# Two Helices on a Rhodanese Domain: Reading an Interface Residue by Residue

## The target and its site

Our target is a rhodanese domain-containing protein from Flavobacteriaceae, and the chain shown here may be only one domain of it. Rhodanese domains are a widespread fold, and many carry a catalytic cysteine in an active-site loop.

Target sequence: MKNYIVLSLLFVFVSCTSQEKKPIQVVQNVSVEEFNKMIAQKGTQLVDVRTPTEFKAGHLEKAKLINIFDKDFEEQSLKVLDKSKPVYVYCRSGGRSANAAEIYKKAGFTKVYNLVGGYGAWSAKKLKTIK

The binder is a minibinder of 83 residues.

Starting binder sequence: SEILTIITHIIQIIATIRYIRESRELEKLLEETLATPPKDKDDEKFKKMKIRILTKELKDLRRDHIRIQIATDIVLIIIAILD

Folding the sequences together gives this model.
Amino acid sequence: MKNYIVLSLLFVFVSCTSQEKKPIQVVQNVSVEEFNKMIAQKGTQLVDVRTPTEFKAGHLEKAKLINIFDKDFEEQSLKVLDKSKPVYVYCRSGGRSANAAEIYKKAGFTKVYNLVGGYGAWSAKKLKTIK
Amino acid sequence: SEILTIITHIIQIIATIRYIRESRELEKLLEETLATPPKDKDDEKFKKMKIRILTKELKDLRRDHIRIQIATDIVLIIIAILD
């Protein structure tokens, strides 16, 4: 009786400590608060994938404009971005930048952070913007 | 109360103006994209991707706008019941 209980508890412990290795997510969707904190570090790779008209109307400080609708979007990105470093992407509402993030993943970037709610959510929180 | 009703209507008007402004550029870009014939197979793939992204963003903007209008209409109904 006691031996079966001890063996049963050991089996439960082995099962609980057994972990399946989960794949590392290359693309992560992050909140405005998290995104703001992450991009505050010096040397952060921040990309605005909107149109030039949208960028001129207001954008995040330090953002590089690379329009996802340009046919050479990936070529432009690879000229200025380091694949070994995190890249932070945003658009108006998160849709365009989610697609840009998948392009970066396929291009060999290992950490890509997408701003949930995009520039709209950023400006609604009254965080700093540049014209 | 009349004040709460007025404030709610102002919120609806602001939301509508914002929706029109935000969708206008994307609608124009979609129209231009649809009107431009592709030059080759690579350009056709790019055009399809661009249409797909623009269509979904416009659909999401419309959905979010409708949700705001319904939510504010529910608030107006609650105000009317409490009177």

Please keep one caution in mind: every structure and every effect I describe is computed, plausible but untested at the bench.

The site on the target mixes several kinds of chemistry. Phe69 offers a greasy, aromatic surface on a loop, with Asp70 and Lys71 beside it. Arg92 and Arg96 supply positive charge, Glu54 supplies negative charge, and Thr51, Thr53, Ser93 and Asn99 are polar.

The binder answers with two helices. On helix 1, Glu25 hydrogen-bonds to target Thr51 and Leu29 packs against Phe69. On helix 2, Asp43 pairs with Lys71, Glu57 pairs with Arg92 and Arg96, and Arg52 hydrogen-bonds to Asn99. Phe46, Lys50, Ile53 and Leu54 fill the space between. This is our first running best.

## Helix 1 beside the arginines, helix 2 opposite

The first mutant combines Leu26Trp on helix 1 with Phe46Gln and Met49Leu on helix 2. In the starting design, Leu26 and Met49 have no lasting contact with the target, while Phe46 lies against target Asp70 and Lys71. What would you guess? Carrying Leu26Trp, Phe46Gln and Met49Leu, the binder is predicted to attach to the target less firmly, so the running best stays. The model gives no trustworthy placement for the new side chains. One possible reason is that glutamine gives up the aromatic surface of Phe46, but the three mutations are not separated.

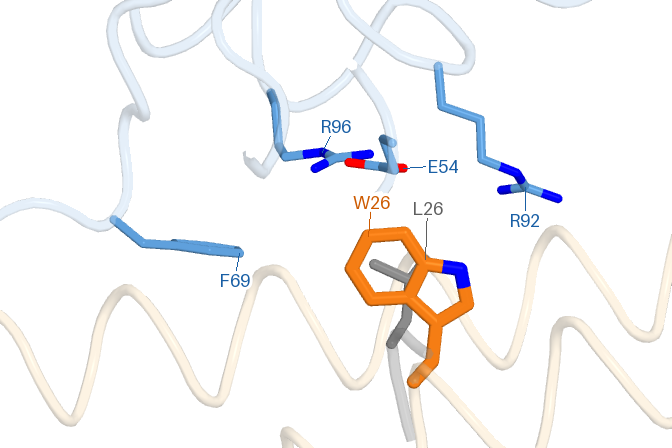
Close-up of Leu26Trp, old side chain gray and new one orange, with target residues Glu54, Phe69, Arg92 and Arg96 in blue. Throughout, dashed lines are the polar contacts of just the one model drawn; the discussion ignores those that don't recur across predictions.

Now a single mutation, Glu57Tyr, on helix 2. The glutamate forms salt bridges with target Arg92 and Arg96 and also packs against Arg96. By the model's prediction, Glu57Tyr renders the binder far less potent at binding the target, and we keep the running best. The tyrosine's position is too uncertain to interpret. The likely trouble is a bulky ring where a smaller acid sat; the lost charge may add to it, but this mutant cannot tell us how much.

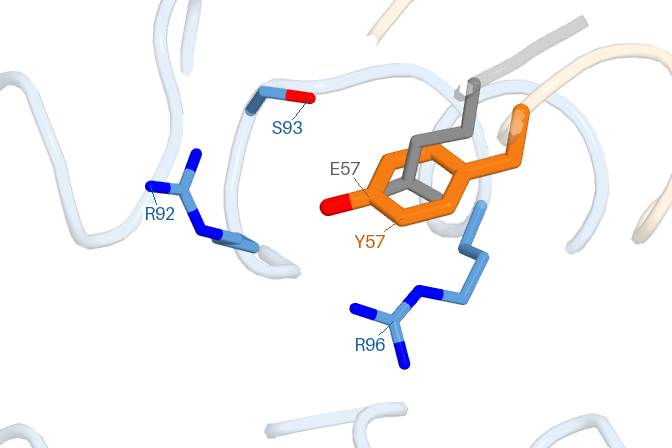
Close-up of Glu57Tyr, with target residues Arg92, Ser93 and Arg96.

The next mutant carries Glu22Arg and Leu29Phe on helix 1, plus Phe46Leu on helix 2. Glu22 only grazes target Arg92, Leu29 packs against Phe69, and Phe46 covers Asp70 and Lys71. In the event of Glu22Arg, Leu29Phe and Phe46Leu together, affinity for the target will probably decrease. The running best is unchanged. Again the new contacts cannot be read with confidence. An arginine at position 22 would bring positive charge towards the target's own Arg92, which may contribute, though any of the three could be responsible.

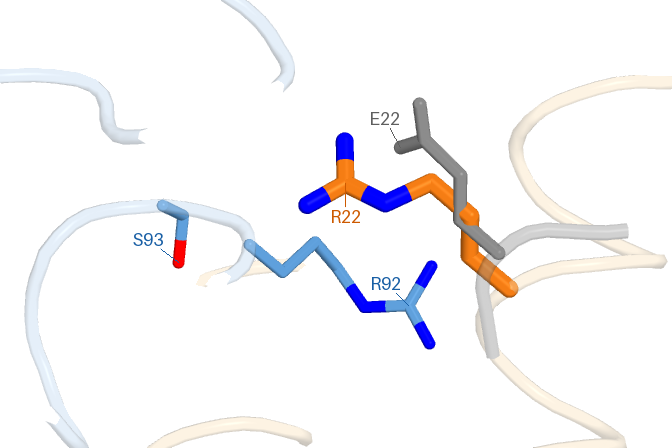
Close-up of Glu22Arg, with the variant laid onto the earlier design's pose and target residues Arg92 and Ser93 drawn.

We return to position 26 with one mutation, Leu26Tyr. The leucine, remember, has no lasting contact with the target. The Leu26Tyr mutation is predicted to boost affinity for the target, and by a large margin, so this mutant becomes the running best. Tyr26 now hydrogen-bonds with target Glu54, Arg92 and Arg96, and packs against Glu54 and Arg96. The inference is simple: tyrosine brings both a polar hydroxyl and an aromatic face to a charged neighbourhood that leucine left unused.

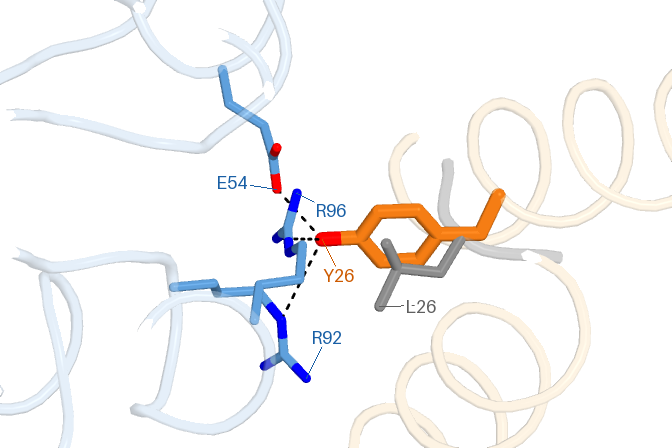
Close-up of Leu26Tyr, with target residues Glu54, Arg92 and Arg96.

## Facing Phe69

Phe69 is the greasy centre of the site, and binder Leu54, on helix 2, packs against it. The mutation is Leu54Ile, which keeps the same atoms but moves the branch. The Leu54Ile variant is expected to lose a great deal of affinity for the target, and it is set aside. Ile54 still packs against Phe69. Elsewhere, however, Glu25 no longer packs on Thr51 and Tyr26 no longer packs on Glu54. Perhaps the altered side-chain shape disturbs the fit nearby, but the contacts only partly explain so large a drop.

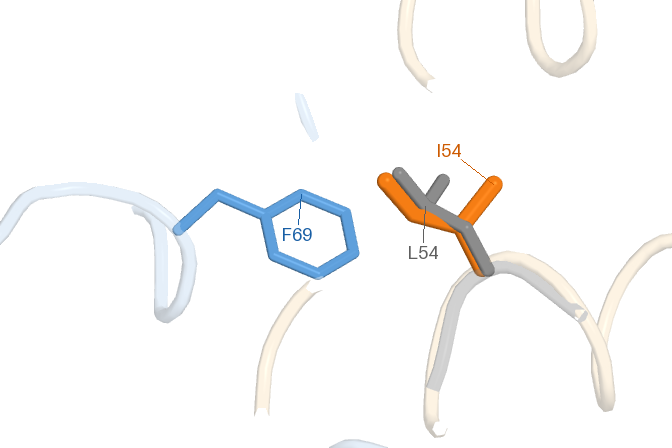
Close-up of Leu54Ile, with the old binder laid onto the new pose and target residue Phe69 drawn.

On the running best, we now combine Leu29Met on helix 1 with Leu61Tyr on helix 2. Leu29 packs against target Phe69, and Leu61 packs against target Arg92. Comment attached to Leu29Met with Leu61Tyr: as modelled, the pair seems to hurt binding. The running best holds. Met29 and Tyr61 keep their predecessors' contacts, yet Glu25 loses its packing on Thr53 and Tyr26 its packing on Glu54. The larger ring at position 61 may be poorly accommodated, but the two mutations are not told apart.

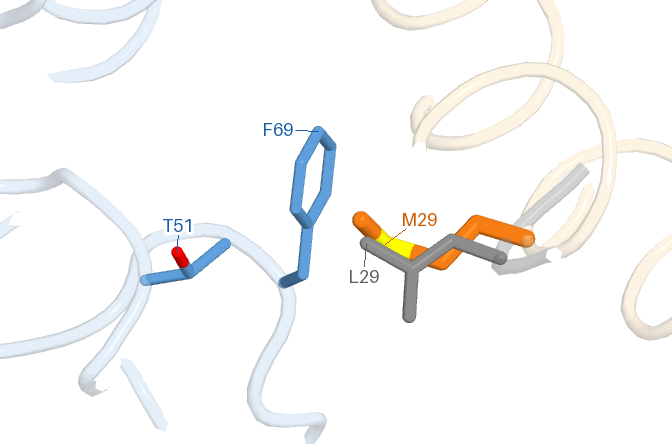
Close-up of Leu29Met, with target residues Thr51 and Phe69.

Another pair: Leu29Ile on helix 1 and Ile53Leu on helix 2. Leu29 rests on target Phe69, while Ile53 packs against Phe69, Arg96 and Asn99. Carrying Leu29Ile and Ile53Leu, the binder is predicted to attach to the target more firmly, and it becomes the running best. Ile29 now makes only slight contact with Thr51 and Phe69, and Leu53 keeps all three of its partners. Glu25 gains a hydrogen bond to Thr53, and Met49 starts to pack on Asn99. The two exchanged shapes may let the helices settle better, though credit cannot be divided between them.

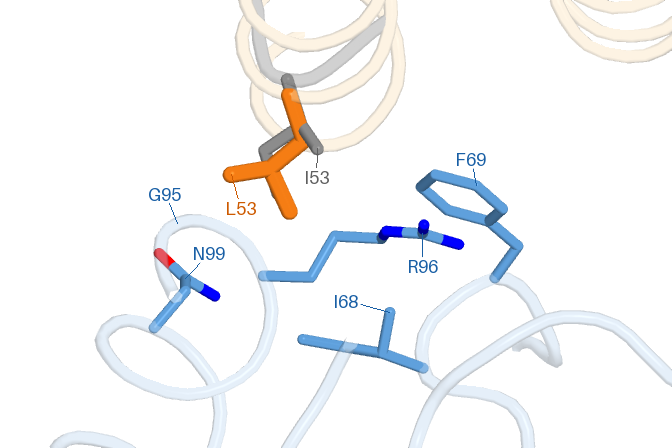
Close-up of Ile53Leu, with target residues Ile68, Phe69, Gly95, Arg96 and Asn99.

## Helix 2, from Lys71 to Arg92

Here two acids go at once: Asp43Gln and Glu57Ala. Asp43 forms a salt bridge with target Lys71, and Glu57 does the same with Arg92 and Arg96. On the computed ranking, Asp43Gln plus Glu57Ala renders the binder neither more nor less potent at binding the target. The running best is retained. Neither new residue holds a steady contact, and Tyr26 loses its hydrogen bond to Arg92, while binder Asp60 gains one to Ser93. That gain may offset part of the loss. Alanine is also small, so it puts nothing bulky or positive beside the arginines.

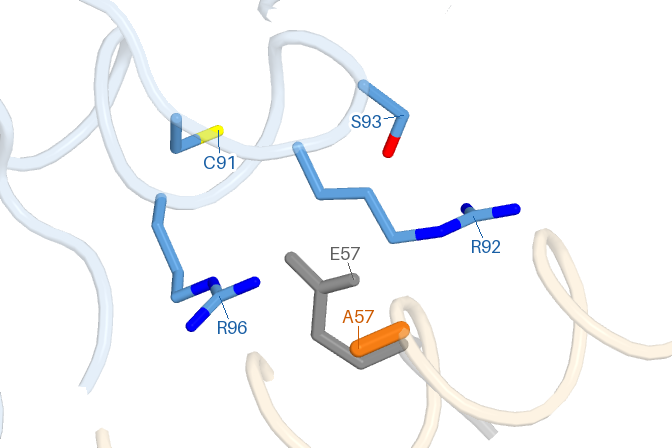
Close-up of Glu57Ala, with target residues Cys91, Arg92, Ser93 and Arg96.

Back at position 54, the mutation is Leu54Phe. Leu54 is still packed against target Phe69, so this would set one aromatic ring against another. In the event of Leu54Phe, affinity for the target will probably decrease, and sharply. The running best stands. Phe54 does pack against Phe69, but Tyr26 loses its packing on Arg96, Asp43 on Lys71, and Phe46 on Asp70. A plausible reading is that the larger ring crowds this spot and costs the neighbours their contacts.

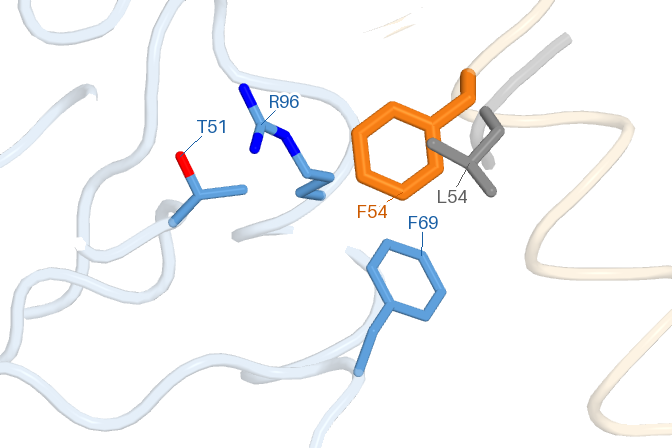
Close-up of Leu54Phe, with target residues Thr51, Phe69 and Arg96.

Position 57 again, alone: Glu57Arg. The glutamate's partners are target Arg92 and Arg96, so the mutation reverses the charge facing them. The Glu57Arg mutation is predicted to compromise affinity for the target severely, and we go no further with it. The arginine's contacts cannot be placed reliably. Still, like charges repel, and a long positive side chain beside two target arginines is a reasonable suspect.

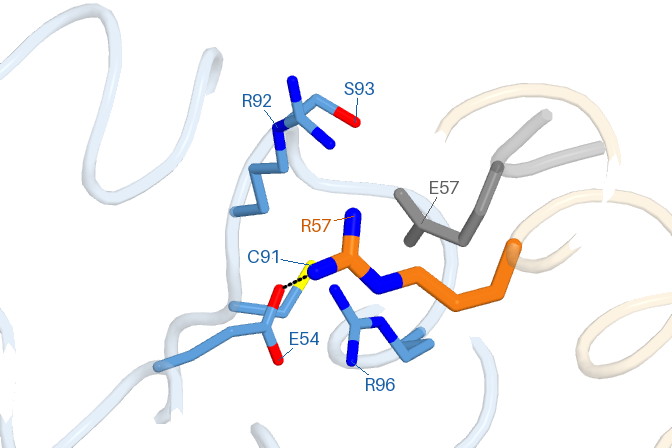
Close-up of Glu57Arg, with target residues Glu54, Cys91, Arg92, Ser93 and Arg96.

## Helix 1 over Thr51, Thr53 and Glu54

Glu25 on helix 1 hydrogen-bonds to target Thr51 and Thr53 and packs on both, but its negative charge also sits close to target Glu54. The mutant pairs Glu25Tyr with Leu61Gln on helix 2, where Leu61 packs on Arg92. The Glu25Tyr and Leu61Gln variant is expected to lose much of its affinity for the target, leaving the running best in place. Tyr25 keeps the bond to Thr51 and the packing on both threonines, but not the bond to Thr53. Gln61 still packs on Arg92, and Tyr26 loses its hydrogen bond to that arginine. These lost polar contacts may matter, but they hardly account for the size of the fall.

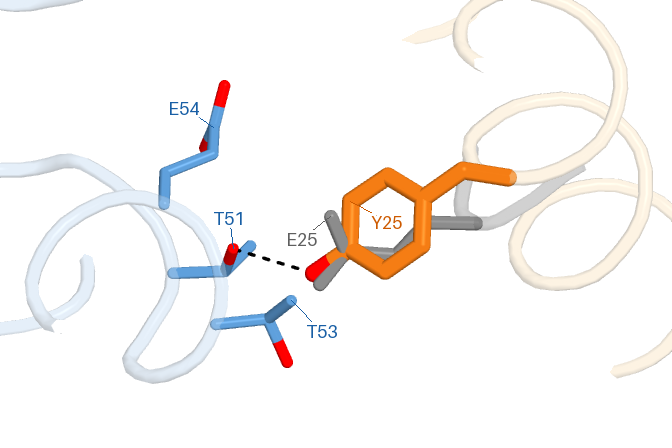
Close-up of Glu25Tyr, with target residues Thr51, Thr53 and Glu54.

Three mutations now: Glu22Trp and Glu25His on helix 1, and Asp64Glu on helix 2. Glu22 merely brushes target Arg92, Glu25 has the contacts just described, and Asp64 forms a salt bridge with Arg92. Comment attached to Glu22Trp, Glu25His and Asp64Glu: in the model, the set seems to help binding. It is the new running best. Trp22 packs on Thr53, Glu54 and Ala57. His25 holds the bond to Thr51 and packs on both threonines, and Glu64 keeps the salt bridge. Tyr26 gives up its packing on Arg96. The broad tryptophan surface, and the removal of an acid close to Glu54, are likely contributors, but nothing here isolates either.

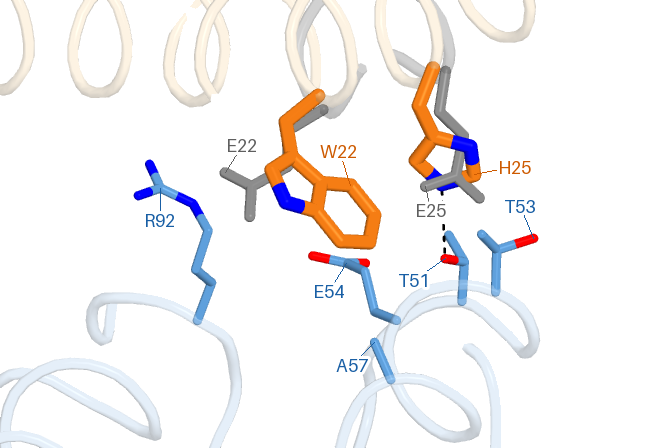
Close-up of Glu25His and Glu22Trp, with target residues Thr51, Thr53, Glu54, Ala57 and Arg92.

## The Arg92 and Arg96 edge

On this new background, Glu57Arg returns alongside Leu61Asn. Glu57 still pairs with target Arg92 and Arg96; Leu61 now makes only glancing contact with Arg92. Carrying Glu57Arg and Leu61Asn, the binder is predicted to attach to the target far less firmly. The running best remains. Neither new side chain has a dependable position. Charge repulsion at position 57 is again the natural suspect, and the asparagine's share is unknown.

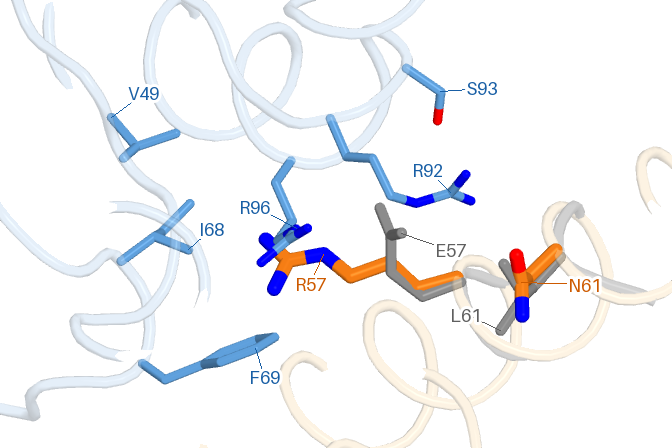
Close-up of Glu57Arg and Leu61Asn, with the variant laid onto the earlier design's pose and target residues Val49, Ile68, Phe69, Arg92, Ser93 and Arg96 drawn.

The following mutant joins two mutations we have met singly, Leu54Ile and Glu57Arg. Leu54 packs on target Phe69, and Glu57 holds the two arginines. In the model's estimate, Leu54Ile with Glu57Arg renders the binder far less potent at binding the target, and it is not carried forward. The new contacts are unresolved. The result is consistent with a poorer shape against Phe69 and a repelling charge beside the arginines, without showing how much each costs.

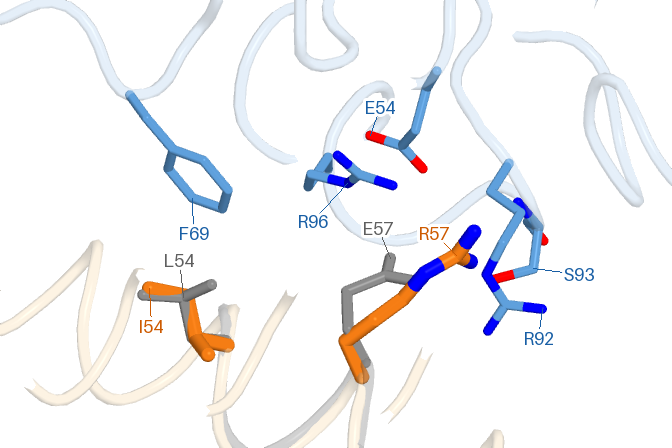
Close-up of Glu57Arg and Leu54Ile, with the variant laid onto the earlier design's pose and target residues Glu54, Phe69, Arg92, Ser93 and Arg96 drawn.

## Across both helices

Trp22Tyr on helix 1 is paired with Lys50Ser on helix 2. Trp22 covers target Thr53, Glu54 and Ala57, and Lys50 packs along Phe69. In the event of Trp22Tyr and Lys50Ser, affinity for the target will probably decrease. The running best is kept. Tyr22 packs on Arg92 instead of the tryptophan's three partners, while Ser50 still touches Phe69. The smaller ring may cover too little of the target, though the serine could also play a part.

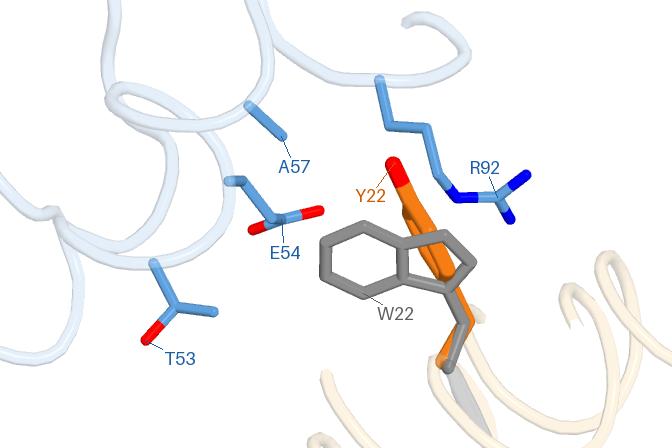
Close-up of Trp22Tyr, with target residues Thr53, Glu54, Ala57 and Arg92.

Finally for this pair of helices, consider Tyr26Glu, Lys50Glu and Leu54Arg together. Tyr26 hydrogen-bonds to target Glu54 and Arg96 and packs on Glu54; Lys50 and Leu54 pack on Phe69. The Tyr26Glu, Lys50Glu and Leu54Arg combination is predicted to compromise affinity for the target, and heavily, so the running best stays. Glu26 finds no steady partner, although Glu50 and Arg54 still touch Phe69. His25 loses its contacts with Thr51, Trp22 leaves Ala57, and binder Glu57 comes close to Glu54, acid against acid. Asp60 gains a bond to Ser93, evidently not enough to compensate. Losing the tyrosine's ring and hydroxyl probably hurts, but the three mutations remain entangled.

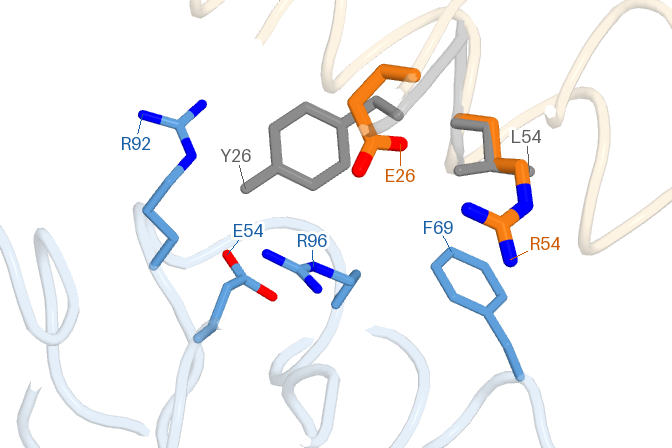
Close-up of Tyr26Glu and Leu54Arg, with target residues Glu54, Phe69, Arg92 and Arg96.

The overall best is therefore the mutant that introduced Glu22Trp, Glu25His and Asp64Glu on top of Leu26Tyr, Leu29Ile and Ile53Leu. It is predicted to bind far better than the starting design.

Final binder sequence: SEILTIITHIIQIIATIRYIRWSRHYEKILEETLATPPKDKDDEKFKKMKIRLLTKELKDLRREHIRIQIATDIVLIIIAILD

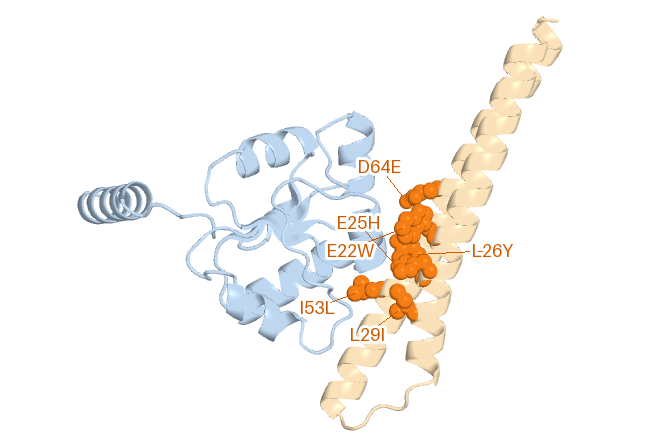
The whole final complex, target pale blue and binder pale orange, with the side chains that differ from the start shown as orange spheres.

## What this target wants from a binder

The predictions favor a tyrosine at binder position 26, where ring and hydroxyl meet target Glu54 and Arg96. This is the clearest gain, because the mutation was made alone.

Against Phe69, they favor leucine at position 54. Isoleucine and phenylalanine each cost a great deal alone, even while touching Phe69, so contact by itself is no guarantee of fit. Leu53 and Ile29 arrive together in an improved mutant, and their separate merits are open.

Beside Arg92 and Arg96, avoid tyrosine or arginine at position 57. Glutamate suits the charge, yet alanine is tolerated alongside Asp43Gln, so neither acid's salt bridge is proven essential. An acid at position 64 also pairs with Arg92.

Over Thr53, Glu54 and Ala57, a broad tryptophan at position 22 looks favorable, with His25 beside it reaching Thr51. Both come from a combined mutant, so hold that advice loosely. Keep Phe46 near Asp70 and Lys71 as well: its replacements appear only in weaker mutants, though never alone. Arg52, bonded to Asn99, is untested.

In short, the predictions favor a close-fitting leucine on Phe69, aromatic residues along helix 1 near Glu54, and no added positive charge facing the target's arginines.